# A nanobody against a cysteine-rich CPCC domain

Target, a cysteine-rich CPCC domain-containing protein from Bacillota: MGYRCLCCGYLTLPVPDREAIGYICPVCFWENDVFLKKYTHKSACNRSLTLQEGEKNFIKFGACQERLVQYVREPKEEEIPPYYS

Starting nanobody: QVKLQESGGGLVQPGESLTLSCAVSVRLFDRVKLGWYRQAPGKQREMVASIFGGVLTSYLDSVKGRFTVSRDNTKNTVKLQMNSLKPEDTAIYYCNAKFVDPDYMDQYWGQGTQVTVSS

Co-folded model of the target and the binder:
Amino acid sequence: MGYRCLCCGYLTLPVPDREAIGYICPVCFWENDVFLKKYTHKSACNRSLTLQEGEKNFIKFGACQERLVQYVREPKEEEIPPYYS
Amino acid sequence: QVKLQESGGGLVQPGESLTLSCAVSVRLFDRVKLGWYRQAPGKQREMVASIFGGVLTSYLDSVKGRFTVSRDNTKNTVKLQMNSLKPEDTAIYYCNAKFVDPDYMDQYWGQGTQVTVSS
């Protein structure tokens, strides 16, 4: 059972996001940043993108940054939250 | 087993420079994200600088312009050039390598090297 990536919402984290220091989501390539307190705070781990920007980029390009689209994959069946389907 | 060994830490005066180096025990390639984290007493370990694909760098805001991360895949090393050091940069610095497999992500940490900037 995975935990929700804050950028793309898929259940790709091996531990809750508050504990997932340095983990990169394989679906959107967002590096989990335990220092973000708000959706609009810039993430040093993610080239100063905010979660808002990462989510928008994921919807538009398929990764949290357009340059990273070649490194991501589709979510596995077990990574899709029931609410999403 | 992947091993990471940091070197180059020490005691310096404010305004001085240090170069941290990290030797990685396996071949490095572009899908490996390399970086430096630091941890001061009583604080969470925080990302300082990272590099992916040779050119995609990220920096903590408080170190931008002072620190530079670089990697050498042929020598299996990642380095952190730290200029204009300040007392608030005092911490244990950890090398980190993330091997991003399509199915899962593995991450490895070094033992850390102490950087102390006296006042």

The site consisted mostly of target loops, offering nonpolar I21, I24, P26 and F29 beside charged E31, R47, R73 and K76. A helix added R67, L68 and Y71. All three of the binder's CDR loops and part of its framework met this surface. Residues are numbered sequentially along each chain, without an antibody scheme. Every structure and change in binding was computed, and none was measured.

## The CDR2 and CDR3 contacts

The F52L/D103E mutant, modelled in complex with the target, seemed no different as a binder, so the starting design remained the running best. The smaller leucine kept target F29 and Y71 but lost L68, while glutamate preserved the salt bridge to target K76 and added a backbone hydrogen bond.

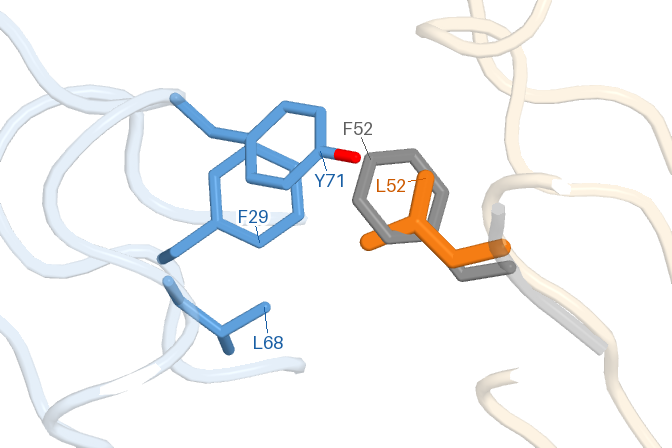
F52L beside target F29, L68 and Y71, with the old side chain gray, the new one orange and target residues blue. Dashes in these pictures mark polar contacts in a single prediction; the text goes by what most predictions agree on, which may be fewer bonds.

With S58R/V100S/D103T/Q107R in place, predicted binding was far weaker than for the running best. No reliable pose emerged. Plausibly, the binder missed valine's nonpolar contact with target F29 and aspartate's pairing with target K76, while arginine at 58 was unwelcome beside target R47.

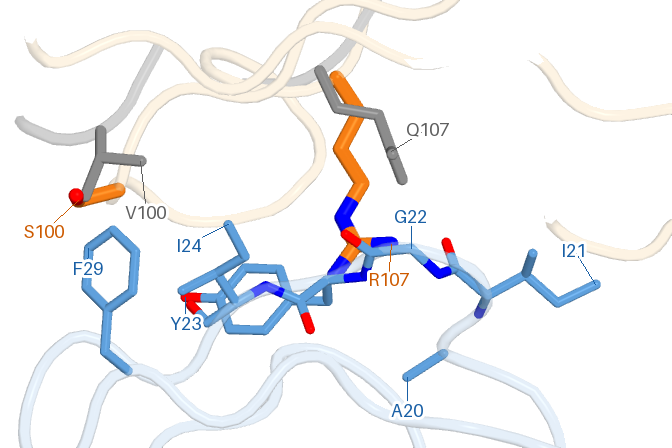
V100S and Q107R, laid onto the earlier pose, near target I21, G22 and F29.

Put simply, K98E/M105L made the binder stick far less tightly in the prediction, which settled on no trustworthy complex. Binder K98 had hydrogen-bonded to the backbone of target G22 and paired with E31, and M105 had rested on target Y23. Reversing the charge probably set two acids against each other.

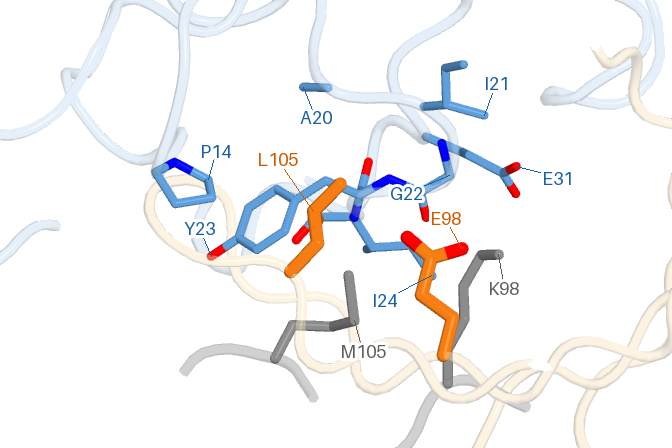
K98E/M105L, laid onto the earlier pose, near target G22, Y23, I24 and E31.

With L56M/S58W/Y59R/D103Y, the modelled binder appeared to hold the target far less tightly. Its placement was uncertain, leaving the cause open. Tryptophan may have crowded the spot where serine had bonded to the backbone of target R47, and tyrosine could not form a salt bridge with target K76.

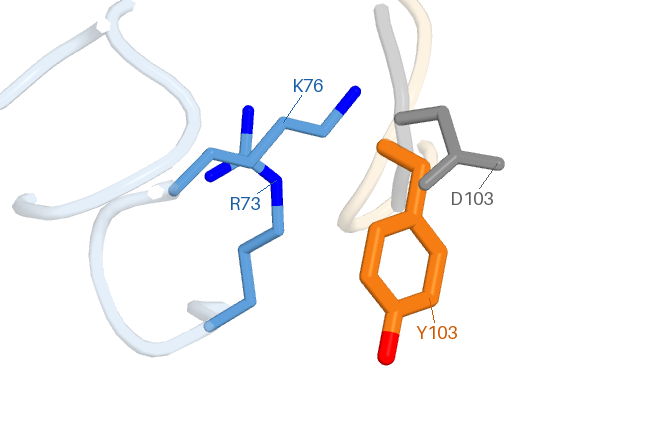
D103Y, laid onto the earlier pose, near target R73 and K76.

Once F52L/V55G/P102R/D106T was introduced, the design became a far weaker predicted binder, without a dependable pose. F52L had been tolerated earlier, and binder V55 and D106 had made little or no contact. Arginine at 102 may have been repelled by target R73, or losing proline may have loosened the loop.

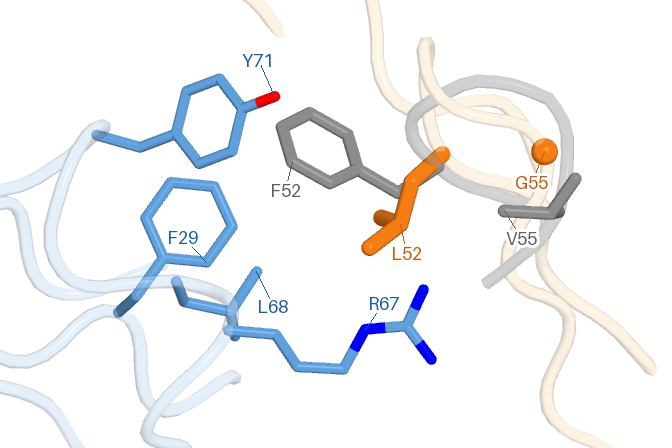
F52L and V55G, laid onto the earlier pose, near target F29, R67, L68 and Y71.

For the V55G/P102L/D103E/Y104G mutant, predicted affinity fell relative to the running best. Binder L102 kept the backbone hydrogen bond to target R73, but E103 now only grazed target R73 and K76. Since that glutamate had formed a salt bridge in the first mutant, added flexibility from two glycines and the missing proline was a possible cause.

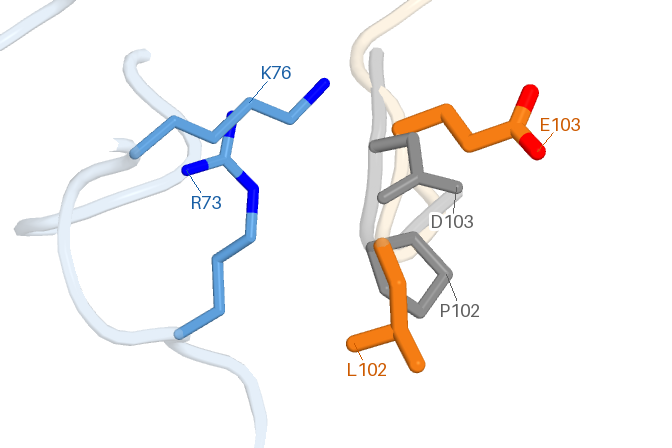
D103E and P102L beside target R73 and K76.

## The nonpolar patch and CDR1

The F52L/G53N/V55D/M105I mutant, modelled on the target, was seemingly a stronger binder and became the running best. Methionine at 105 had lain against target Y23, whereas isoleucine contacted target I24, P26 and F29, suggesting that a compact, branched side chain suited this nonpolar patch. Binder N53 brushed target Y71, and D55 found no steady partner. The gain, attributable to no single substitution, came although binder K98 lost its salt bridge to target E31.

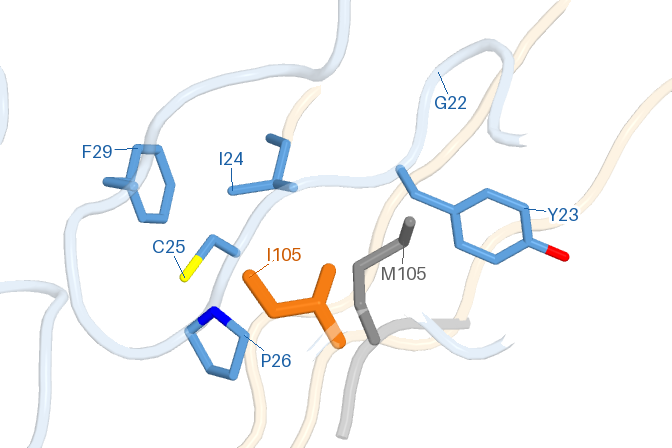
M105I among target Y23, I24, P26 and F29.

With F29T/V32T in place, predicted binding was stronger than for the running best, and both substitutions were carried forward with the previous four. Neither binder position touched the target steadily, before or after. Binder D30, however, gained a backbone hydrogen bond to target Y71, so the threonines may have acted by reshaping CDR1.

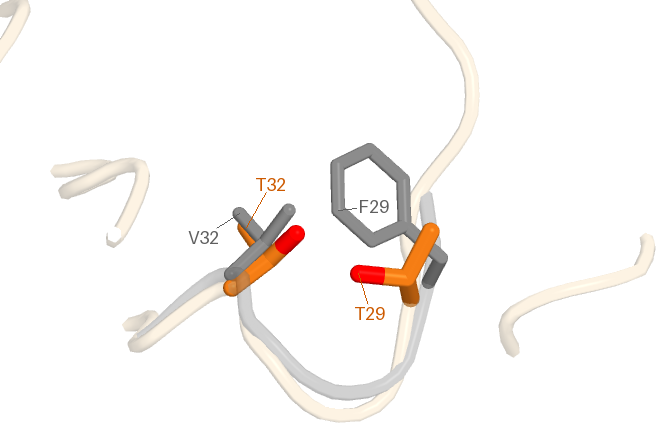
F29T/V32T, with no target residue close enough to be drawn.

## Around target Y71 and R47

Put simply, R31F/S58E was predicted to make the binder stick far less tightly. Binder R31 had lain against target Y71, as arginine's flat end can against an aromatic ring, but phenylalanine made no lasting contact. Binder D30 and L52 also lost Y71. Glutamate at 58 touched target R47 without forming a salt bridge.

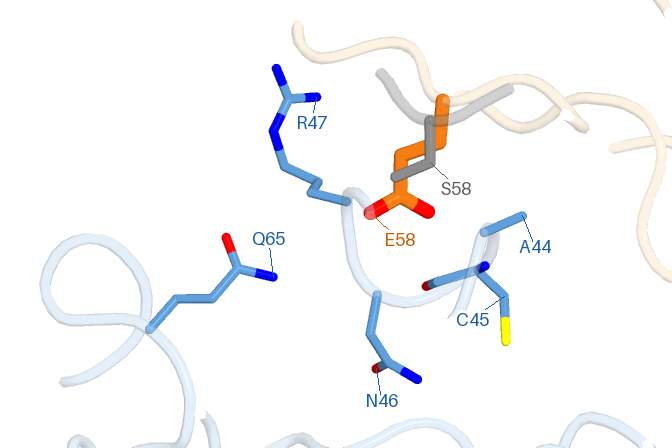
S58E near target A44, C45 and R47.

With R31I/L52F/T57V/V100L, the binder appeared in the model to bind less tightly. Phenylalanine at 52 regained target L68, but binder I31 and D30 lost target Y71. Binder V57 lacked threonine's backbone hydrogen bond to target R47, and the larger L100 only skimmed target F29. These scattered losses suggested a slightly displaced binder.

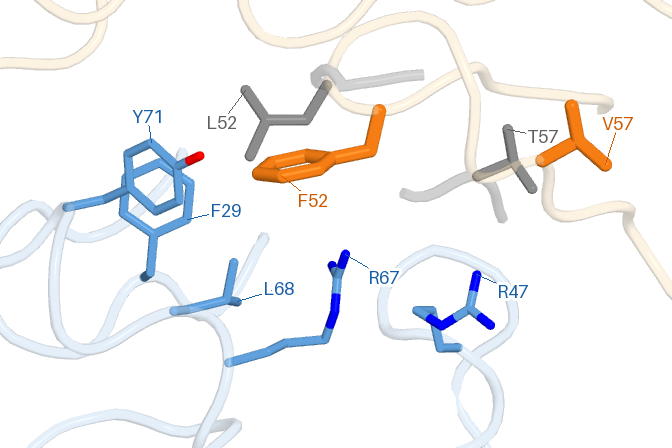
L52F and T57V near target F29, R47, L68 and Y71.

Once L52F/I105M was introduced, restoring two starting residues, the design became a weaker binder by prediction. Binder F52 again reached target L68, while M105 left target I24, P26 and F29 for Y23. The exchange at 52 had seemed nearly neutral in the first mutant, making the loss of isoleucine the likelier cause.

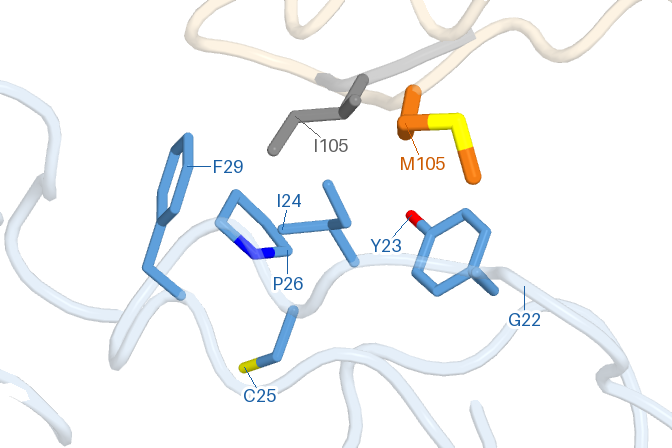
I105M among target Y23, I24, P26 and F29.

For the R31Q/Y59P mutant, computed affinity fell steeply relative to the running best. Glutamine scarcely reached target Y71, and binder D30 lost its hydrogen bond there. Proline touched target A44 but may have distorted the binder's backbone, since M47 lost target A44 and L56 lost target R67. A new salt bridge from binder D55 to target R47 did not compensate.

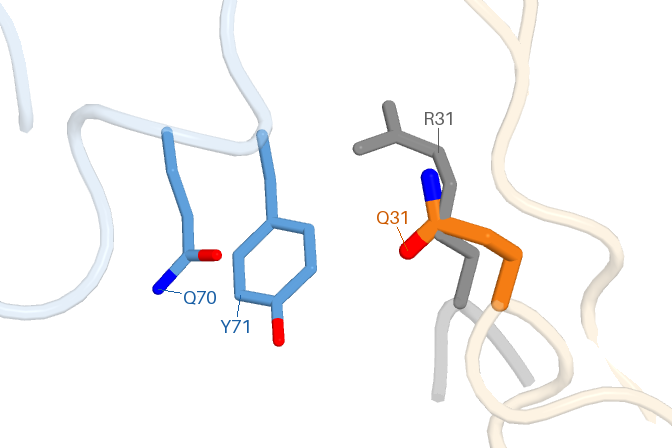
R31Q beside target Q70 and Y71.

The D30N/L52G/L56H/S58L mutant, modelled with the target, was seemingly a far weaker binder. Glycine left no side chain to cover target F29 and Y71, and the hydrogen bonds from binder positions 30 and 53 to Y71 disappeared. Binder H56 and L58 both gained contact with target R47, but apparently could not offset the losses at the aromatic residues.

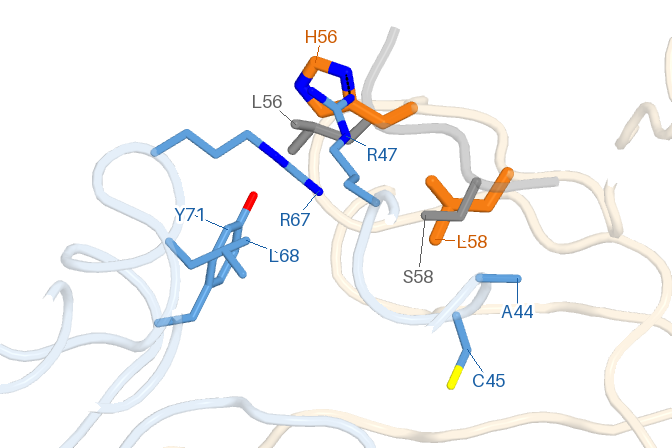
L56H and S58L near target C45, R47 and R67.

With S58R/D103H in place, predicted binding was far weaker than for the running best, and no convincing pose was found. Arginine brought bulk and positive charge toward target R47, while histidine removed an acid beside target R73 and K76. Either could have been responsible.

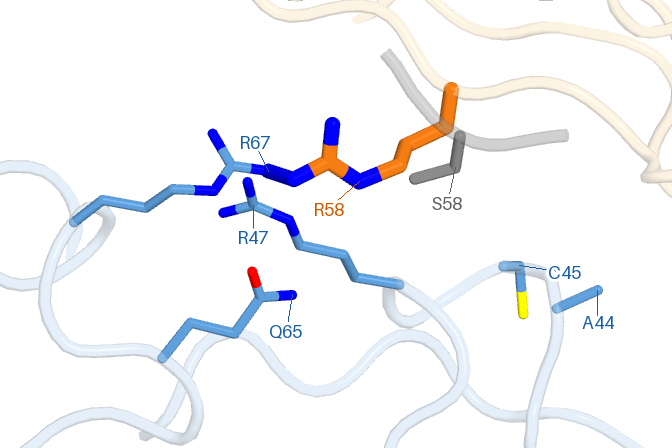
S58R, laid onto the earlier pose, near target A44, C45 and R47.

## The CDR3 face

Put simply, L52M/K98W/I105V/Q107T left the binder sticking far less tightly in the calculation, with its position unresolved. Tryptophan may have been too bulky where lysine had fitted against target G22 and I24. The shorter valine and threonine may also have fallen short of the target's nonpolar patch and I21 backbone, respectively.

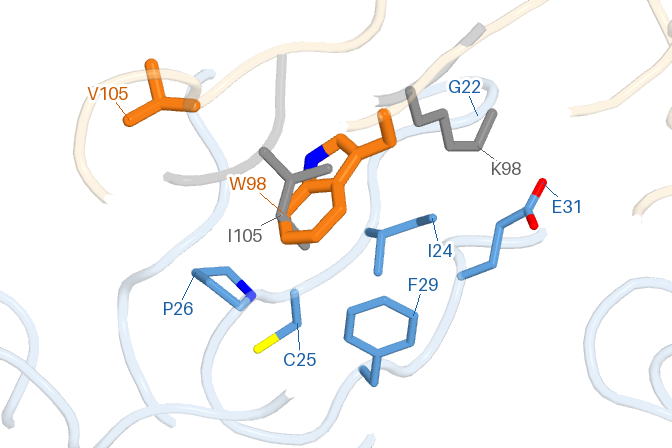
K98W and I105V, laid onto the earlier pose, near target G22, I24, P26, F29 and E31.

With P102K/I105M, the modelled binder appeared to bind less tightly. Lysine kept the hydrogen bond to target R73, which required only the binder's backbone. Methionine touched target Y23 and I24 but gave up P26 and F29, again pointing to isoleucine as the better fit, though lysine's charge may have contributed.

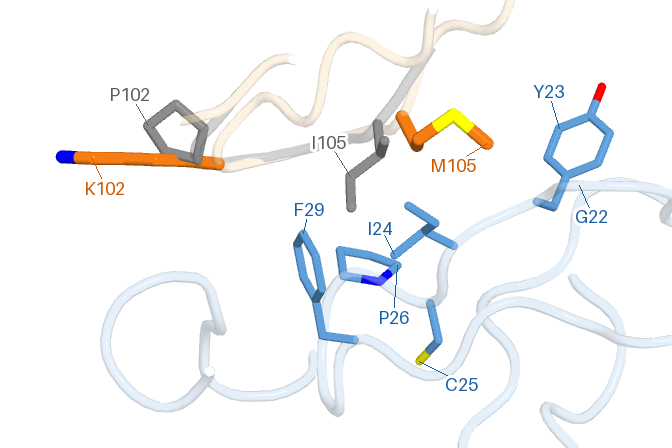
I105M and P102K, with target Y23, I24, P26 and F29.

## The whole interface

The best design overall carried F29T/V32T/F52L/G53N/V55D/M105I and was predicted to bind far better than the start. In its confidently modelled complex, binder N53 hydrogen-bonded to target Y71 and D55 formed a salt bridge with target R67.

Final nanobody: QVKLQESGGGLVQPGESLTLSCAVSVRLTDRTKLGWYRQAPGKQREMVASILNGDLTSYLDSVKGRFTVSRDNTKNTVKLQMNSLKPEDTAIYYCNAKFVDPDYIDQYWGQGTQVTVSS

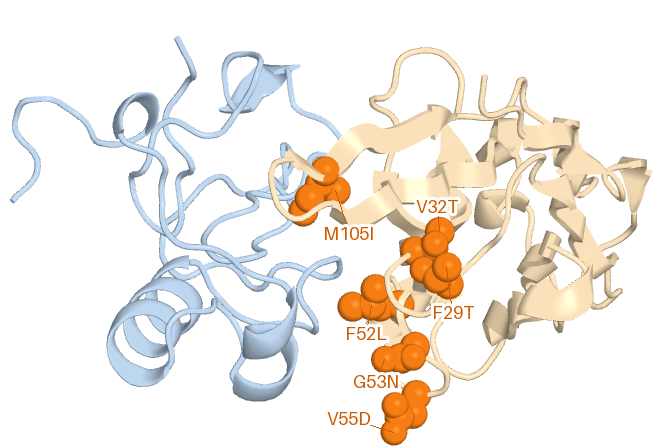
The final complex, target pale blue and binder pale orange, with side chains that differ from the start as orange spheres.

The predictions favored nonpolar cover for target I24, P26 and F29, supplied by isoleucine at binder position 105, valine at 100 and leucine or phenylalanine at 52. They also favored surrounding target Y71 with binder R31, N53 and the backbone of D30, perhaps helped by threonines at 29 and 32. Binder K98 and Q107 bonded to the target backbone at G22 and I21, K33 and Y37 engaged target E31, and the acids D55 and D103 faced basic target residues.

Because substitutions always came in groups, the warnings remained inferences. The predictions disfavored replacing binder R31, K98 or P102, enlarging S58, stripping position 52 to glycine, removing the acid at 103 and returning to methionine at 105. Extra contacts near target R47 did not rescue mutants that had loosened their hold on target Y71.